The target is the regulatory protein RecX from Candidatus Methylospira mobilis.

Target sequence: MSEADPRVQARATAVALLARREHSRAELLRKLKSKGHDETVSSQVIDELGGADWQNDERFVSDFVRSRTNRGWGPQRILFALRERGIAGSLLKSCLQHQDFDLRIFETYTRKYGSGAPATTREAGACARFLAQRGYTQEQIRKLFKQLALSAFDTIDELSEHE

Starting binder sequence: QVEPSPDVSPEQAAALEELIERVNTQAPDAWAEFNDDGDEVIFDFVEPVRKRVKIDAKDVAIAYRKNPGMSLEEFLAQVRAQ

The predicted pose of the binder on its target:
Amino acid sequence: MSEADPRVQARATAVALLARREHSRAELLRKLKSKGHDETVSSQVIDELGGADWQNDERFVSDFVRSRTNRGWGPQRILFALRERGIAGSLLKSCLQHQDFDLRIFETYTRKYGSGAPATTREAGACARFLAQRGYTQEQIRKLFKQLALSAFDTIDELSEHE
Amino acid sequence: QVEPSPDVSPEQAAALEELIERVNTQAPDAWAEFNDDGDEVIFDFVEPVRKRVKIDAKDVAIAYRKNPGMSLEEFLAQVRAQ
């Protein structure tokens, strides 16, 4: 039996979406509107769900950052994606403070290319373009290449010590 | 790790996870991942020109499984042509 109250219909849709994963307030509002729910009704429902802690932008951001860093996203791509989902202000400014992107860029690089430094300038350029597309900064990329070079030296020194 | 949509069968999910791993480790100029909801696969191509292709995950799985002898390079060329 279809409910006449639009709020009941919008709430059911929102709860189903939140049961599957976290959403930002802005993303949840967009999805309700795209599914045909009235904007004012949707906004009221989402505010009610926020008051009941079903929807929470801070929890969404924490989950999003963890998930995307594990997928090898760099900081610039993560921040852009969070802004597109309506995250701003102090939450956006602080959301990456516990992430080690020098470690993450190394993990992303080695998953893609293995542990060796690029063999040529052409290969280094290609790797840099890929990592930039993943959202890493030029400083992080340069630091990565330095680390790869030092790692190669450490291996050579270790073998030399085992005569 | 992003979960595939419930609409993707276990066999399709396994094929997609294999494909994604192959792209991410064996195709130096490409990347693949599920979108937020797990109902699309996003392919990022860097060379020769940057391109992003988004395809329904079930359609990707069907195409990938249809021709198991196809090289990764040939498969990605078809995806890029979308």

Every structure and binding outcome described here is a computational prediction, not a measurement.

Trial 1 puts aspartate in place of the binder's Ser9, and the modelled interaction gets weaker. Neither residue at this loop position keeps steady contact with the target. Elsewhere, the binder's Asp44 and Glu47 lose their salt bridges to the target's Arg134 and Arg129, respectively, though the contacts do not explain why. The starting design stays.

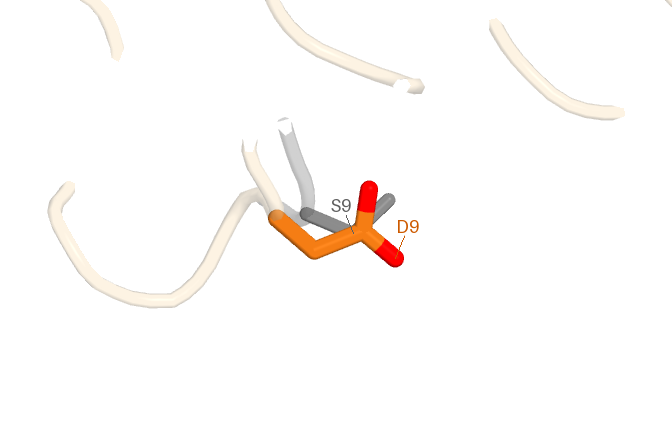
Aspartate in place of Ser9, with the old side chain gray and the new one orange; target residues, blue in the close-ups, are too distant to be drawn here. Here and below, any dashes link polar atoms that lie close in one sampled model; the text goes by what most predictions agree on, which may be fewer bonds.

Trial 2 brings leucine in place of Phe34 and aspartate in place of Glu47, giving a better predicted binder. Strand position 34 keeps its backbone hydrogen bond to the target's Arg71, and the shorter acid at loop position 47 still pairs with the target's Arg129. The binder's Val46 now also rests against the target's Gln133. A subtly closer fit is plausible, but neither substitution can be credited alone. Both carry forward into the best design so far.

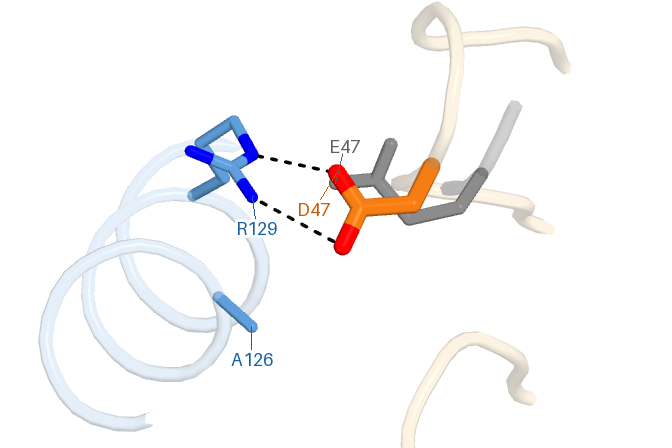
Aspartate in place of Glu47, with the target's Ala126 and Arg129.

With leucine in place of Asp37 and asparagine in place of Asp44 in trial 3, predicted affinity falls sharply. In its loop, Asp37 forms salt bridges with the target's Arg21 and Lys31 and a backbone hydrogen bond with its Arg20; leucine keeps none of these. On the second strand, Asp44 pairs with the target's Arg77 and Arg134, whereas asparagine only grazes its Gln133. New contacts appear elsewhere, but they probably cannot make up for removing negative charge from such a basic surface. Both substitutions are dropped.

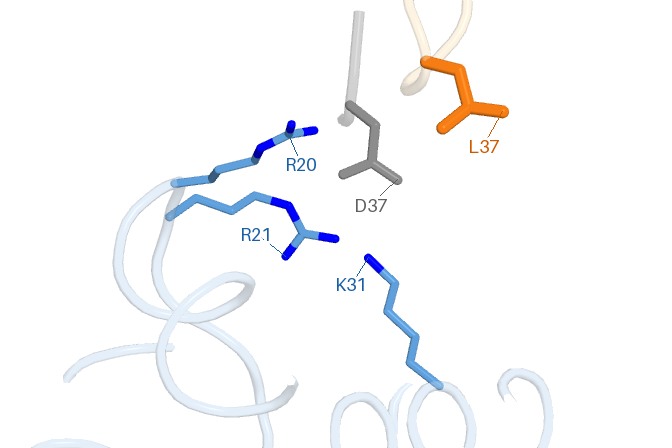
Leucine in place of Asp37, with the target's Arg20, Arg21 and Lys31.

Trial 4 combines arginine in place of Trp31, arginine in place of Glu33 and alanine in place of Val41. The design is far less likely to bind, by the model, and its pose changes. On the binder's first strand, Trp31 lies against the target's Lys112, Phe130 and Arg134, while Glu33 pairs with the target's Arg71, Arg77 and Arg134 and hydrogen-bonds to its Trp73. Neither new arginine holds a steady contact, and position 41 has none before or after. Charge repulsion and lost aromatic packing are likely causes. The trial 2 design stays.

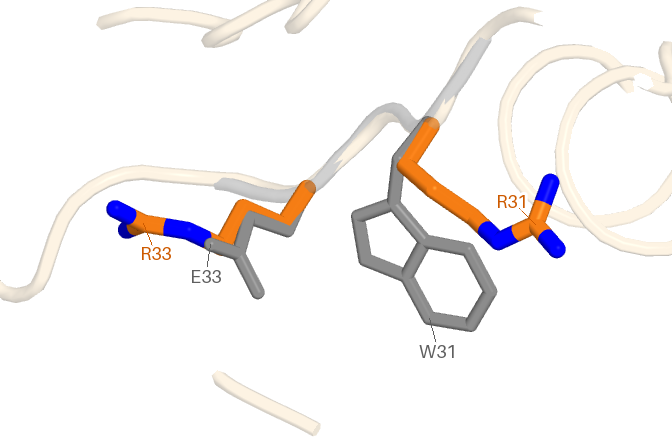
Arginines in place of Glu33 and Trp31, with the old binder laid onto the new pose and no target residue near enough to draw.

Trial 5 has methionine in place of both Leu34 and Arg50, and predicted affinity is essentially unchanged. The binder's Met34 loses the backbone hydrogen bond to the target's Arg71. In a loop, its Met50 lies against the target's Arg129 as well as Gln133, which Arg50 already touches. The binder's Asp47 also gains a salt bridge to the target's Arg122. Gains and losses may cancel, and neither substitution is kept.

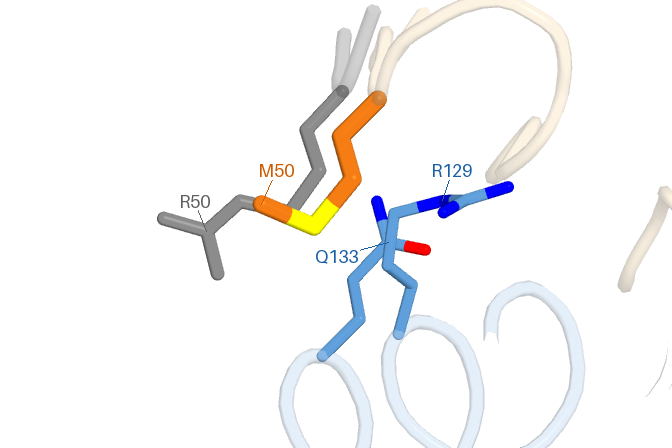
Methionine in place of Arg50, with the target's Arg129 and Gln133.

Leucine in place of Ala30, isoleucine in place of Leu34 and leucine in place of Val46 make trial 6 a poorer predicted binder. Position 30 keeps its backbone hydrogen bond to the target's Lys112, but position 34 loses its bond to the target's Arg71. In the loop, Leu46 still meets the target's Phe130 and Gln133 but no longer its Arg129. The binder's Asp44 also loses the target's Arg134. Extra bulk may shift the binder, though no single substitution can be blamed. All are discarded.

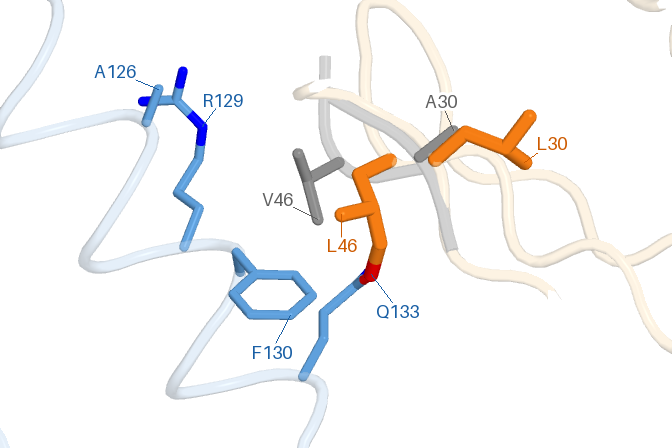
Leucines in place of Val46 and Ala30, with the target's Ala126, Arg129, Phe130 and Gln133.

In trial 7, with leucine in place of Gln1, asparagine in place of Glu33 and glutamate in place of Asp36, the modelled interaction gets much weaker. The binder cannot be placed with confidence, so its new contacts are unknown. Beforehand, Gln1 only brushes the target, while loop residue Asp36 pairs with the target's Arg68 and Arg85 despite lying near its like-charged Glu27. Neutralizing Glu33 or lengthening Asp36 could each upset the charge pairing. None of these is kept.

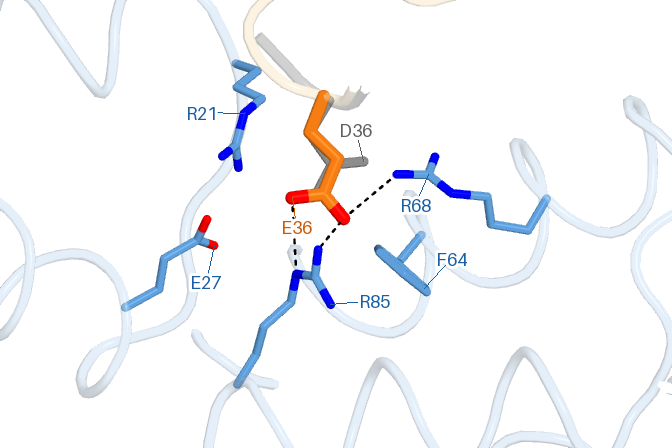
Glutamate in place of Asp36, with the target's Arg21, Glu27, Phe64, Arg68 and Arg85.

Trial 8 uses glutamate in place of Asn24 and histidine in place of Lys51, and the design is about as likely to bind, by the model. On the binder's first helix, Glu24 retains the backbone hydrogen bond to the target's Lys112 and adds packing and a salt bridge with its Arg111. Position 51 loses a faint contact with the target's Gln133. An added salt bridge need not bring a net gain, perhaps because pairing charges costs them some hydration. The trial 2 design stays.

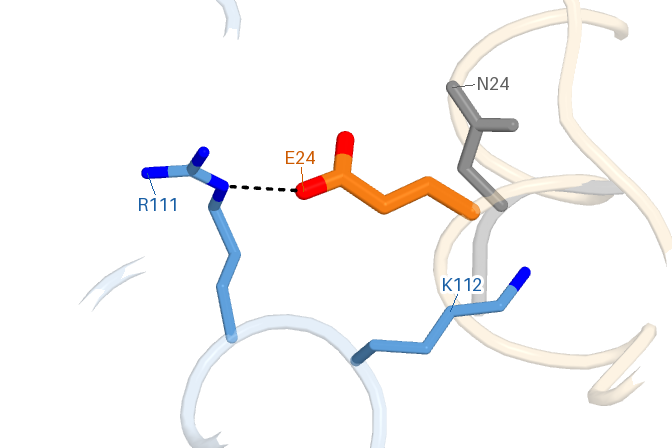
Glutamate in place of Asn24, with the target's Arg111 and Lys112.

Predicted affinity also holds about level in trial 9, with glutamate in place of each of Gln12, Asp47 and Arg52. Position 12 remains out of steady contact, and either acid at 47 pairs with the target's Arg129. On the third strand, Glu52 removes the like-charge pairing of Arg52 with the target's Arg77, but forms no salt bridge. Meanwhile, the binder's Glu33 loses its bridge to that arginine, which may offset any relief. The substitutions are not retained.

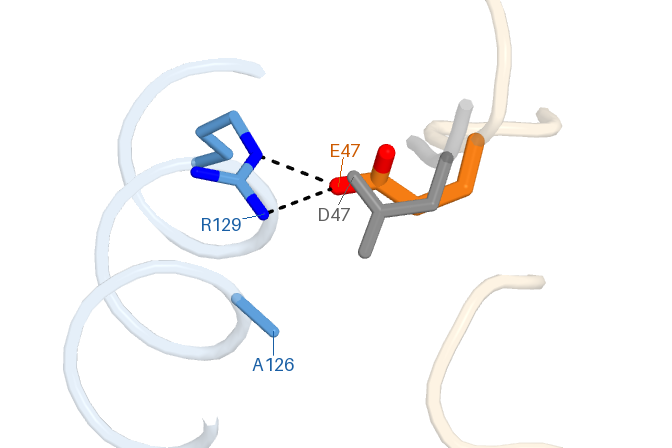
Glutamate in place of Asp47, with the target's Ala126 and Arg129.

Trial 10 tests glutamine in place of Arg52 alone, and predicted affinity rises. The neutral side chain only skims the target's Arg77, so relief of repulsion is the likely benefit, one that other changes may have masked in trial 9. The binder's Glu33 gains packing against the target's Trp73, and its Asp36 gains a backbone hydrogen bond to the target's Arg21. This becomes the best design so far.

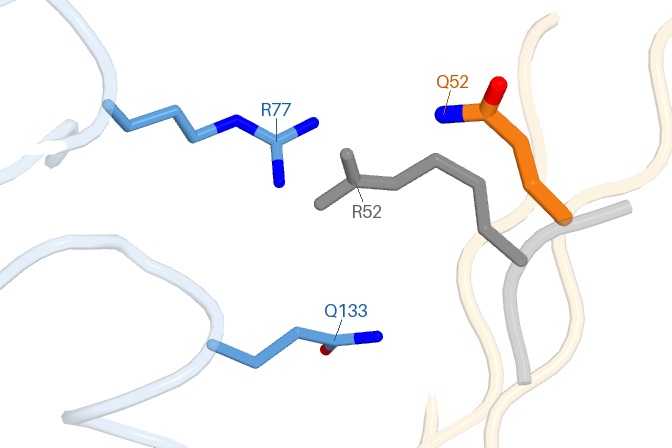
Glutamine in place of Arg52, with the target's Arg77 and Gln133.

Trial 11, with glutamate in place of Trp31, yields a much poorer predicted binder. The glutamate touches the target's Phe130 and pairs with its Arg134, but no longer lies against its Lys112. The binder's Asp44 loses its own bridge to Arg134, and the binder's Val23 loses a backbone hydrogen bond to Lys112. A broad aromatic ring, able to cover both phenylalanine and the long stems of basic side chains, appears to suit this site better than a charge. Trp31 stays.

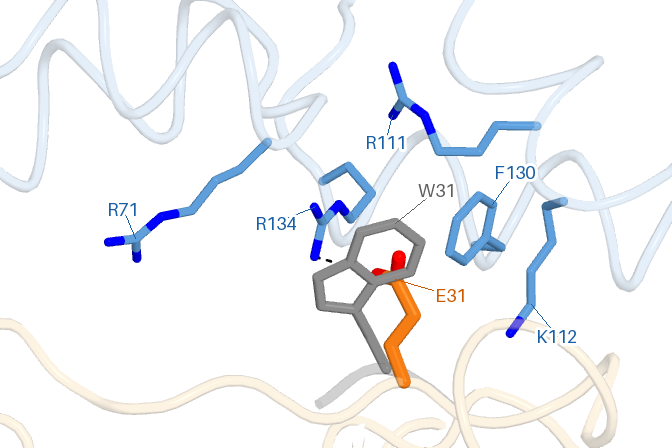
Glutamate in place of Trp31, with the target's Arg71, Arg111, Lys112, Phe130 and Arg134.

For trial 12, alanine in place of Ser5 and methionine in place of Val46 make the modelled interaction weaker. Position 5 grazes the target's Arg20 either way. Met46, like leucine earlier, keeps contact with the target's Phe130 and Gln133 but loses its Arg129, hinting that compact valine fits better. The binder's Asp36 also loses its backbone bond to the target's Arg21. The trial 10 design stays.

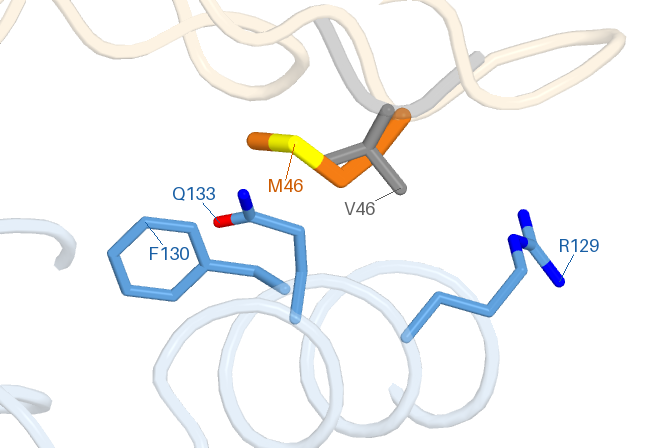
Methionine in place of Val46, with the target's Arg129, Phe130 and Gln133.

Trial 13 introduces asparagine in place of both Glu33 and Asp44, and tryptophan in place of Arg50. Predicted affinity falls steeply, and no reliable binding arrangement emerges. Amides cannot reproduce the salt bridges that Glu33 makes here with the target's Arg71, or Asp44 with its Arg77 and Arg134. That is a plausible cause, although a bulky ring near the target's Gln133 may contribute. All are dropped.

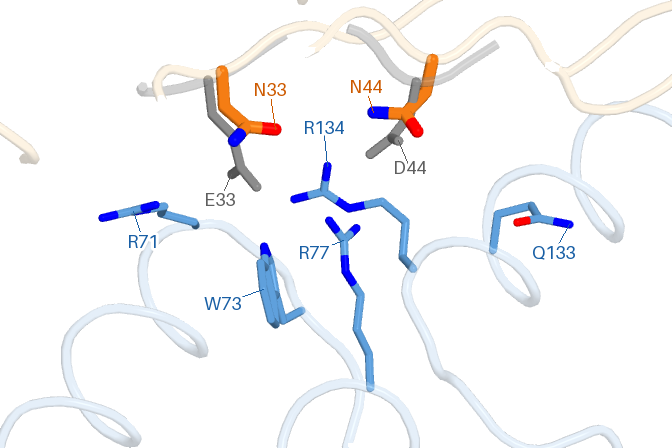
Asparagines in place of Glu33 and Asp44, with the target's Arg71, Trp73, Arg77, Gln133 and Arg134.

Valine in place of Glu33 is the sole substitution in trial 14, and the design is much less likely to bind, by the model. The salt bridge to the target's Arg71 disappears, along with the hydrogen bond and packing at its Trp73, leaving only a glancing contact with Arg71. This isolates Glu33 as important, probably for its combination of reach and a carboxylate. It stays.

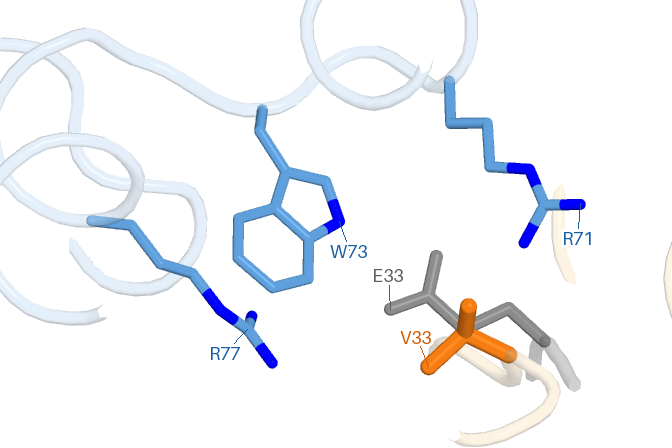
Valine in place of Glu33, with the target's Arg71, Trp73 and Arg77.

Trial 15 places histidine in place of Gln1, serine in place of Ala30 and leucine in place of Asp44, and the modelled interaction gets far weaker. The binder's His1 hardly reaches the target's Arg71, and its Ser30 preserves the backbone bond to the target's Lys112. Leu44 still rests on the target's Gln133 but cannot pair with its Arg77 or Arg134. The lost acid is the main suspect, consistent with the asparagine variants, though it is never tested alone. Nothing carries forward.

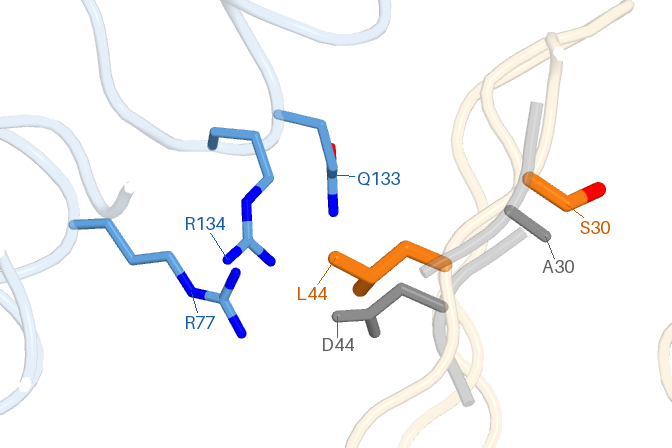
Leucine in place of Asp44 and serine in place of Ala30, with the target's Arg77, Gln133 and Arg134.

In trial 16, lysine in place of Glu3, alanine in place of Ser5 and proline in place of Arg50 produce a better predicted binder. Loop positions 3 and 5 only brush the target's Arg20, as before. The binder's Pro50 has less contact with the target's Gln133 than arginine had, and its Val46 loses that contact. These changes do not explain the gain. Proline might stiffen the loop, but its effect is not isolated. All three substitutions are kept.

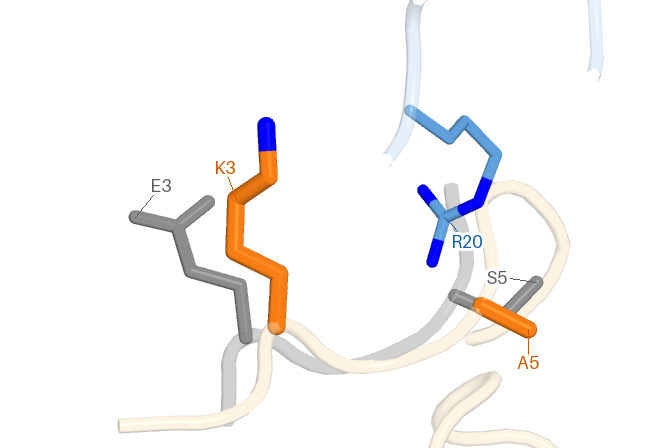
Lysine in place of Glu3 and alanine in place of Ser5, with the target's Arg20.

The trial 16 design is the overall best, a far better predicted binder than the start, with a confidently modelled interface. It carries Lys3, Ala5, Leu34, Asp47, Pro50 and Gln52.

Final binder sequence: QVKPAPDVSPEQAAALEELIERVNTQAPDAWAELNDDGDEVIFDFVDPVPKQVKIDAKDVAIAYRKNPGMSLEEFLAQVRAQ

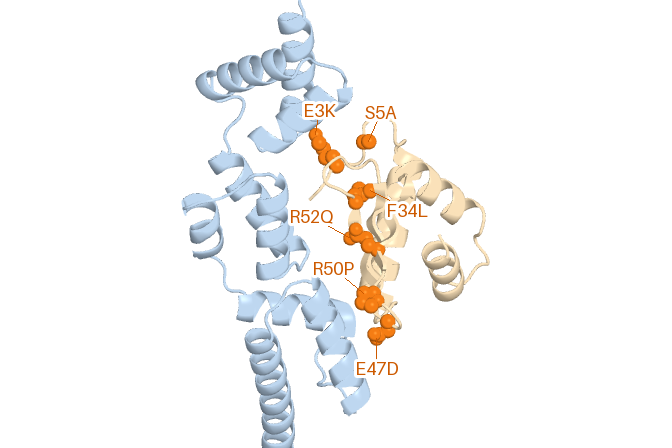
The whole final complex, with the target pale blue, the binder pale orange and side chains that differ from the start as orange spheres.

The predictions favor a binder that meets this arginine-rich surface with well-placed acids around an aromatic anchor. The clearest preferences are tryptophan at binder position 31, against the target's Lys112, Phe130 and Arg134, and glutamate at 33, which in the final model hydrogen-bonds to and lies against the target's Trp73. Evidence from combined substitutions supports aspartate at 36 for the target's Arg68 and Arg85, at 37 for its Arg21 and Lys31, and at 44 for its Arg77 and Arg134. It also supports compact valine at 46 and either acid at 47, beside the target's Arg129. Backbone hydrogen bonds to the target's Lys112 and Arg71 complete the fit.

The predictions disfavor removing the interface acids, replacing the tryptophan with a charged residue, lengthening position 46, or keeping arginine at 52, where neutral glutamine does better beside the target's Arg77. Extra negative charge alone is no dependable route to higher predicted affinity.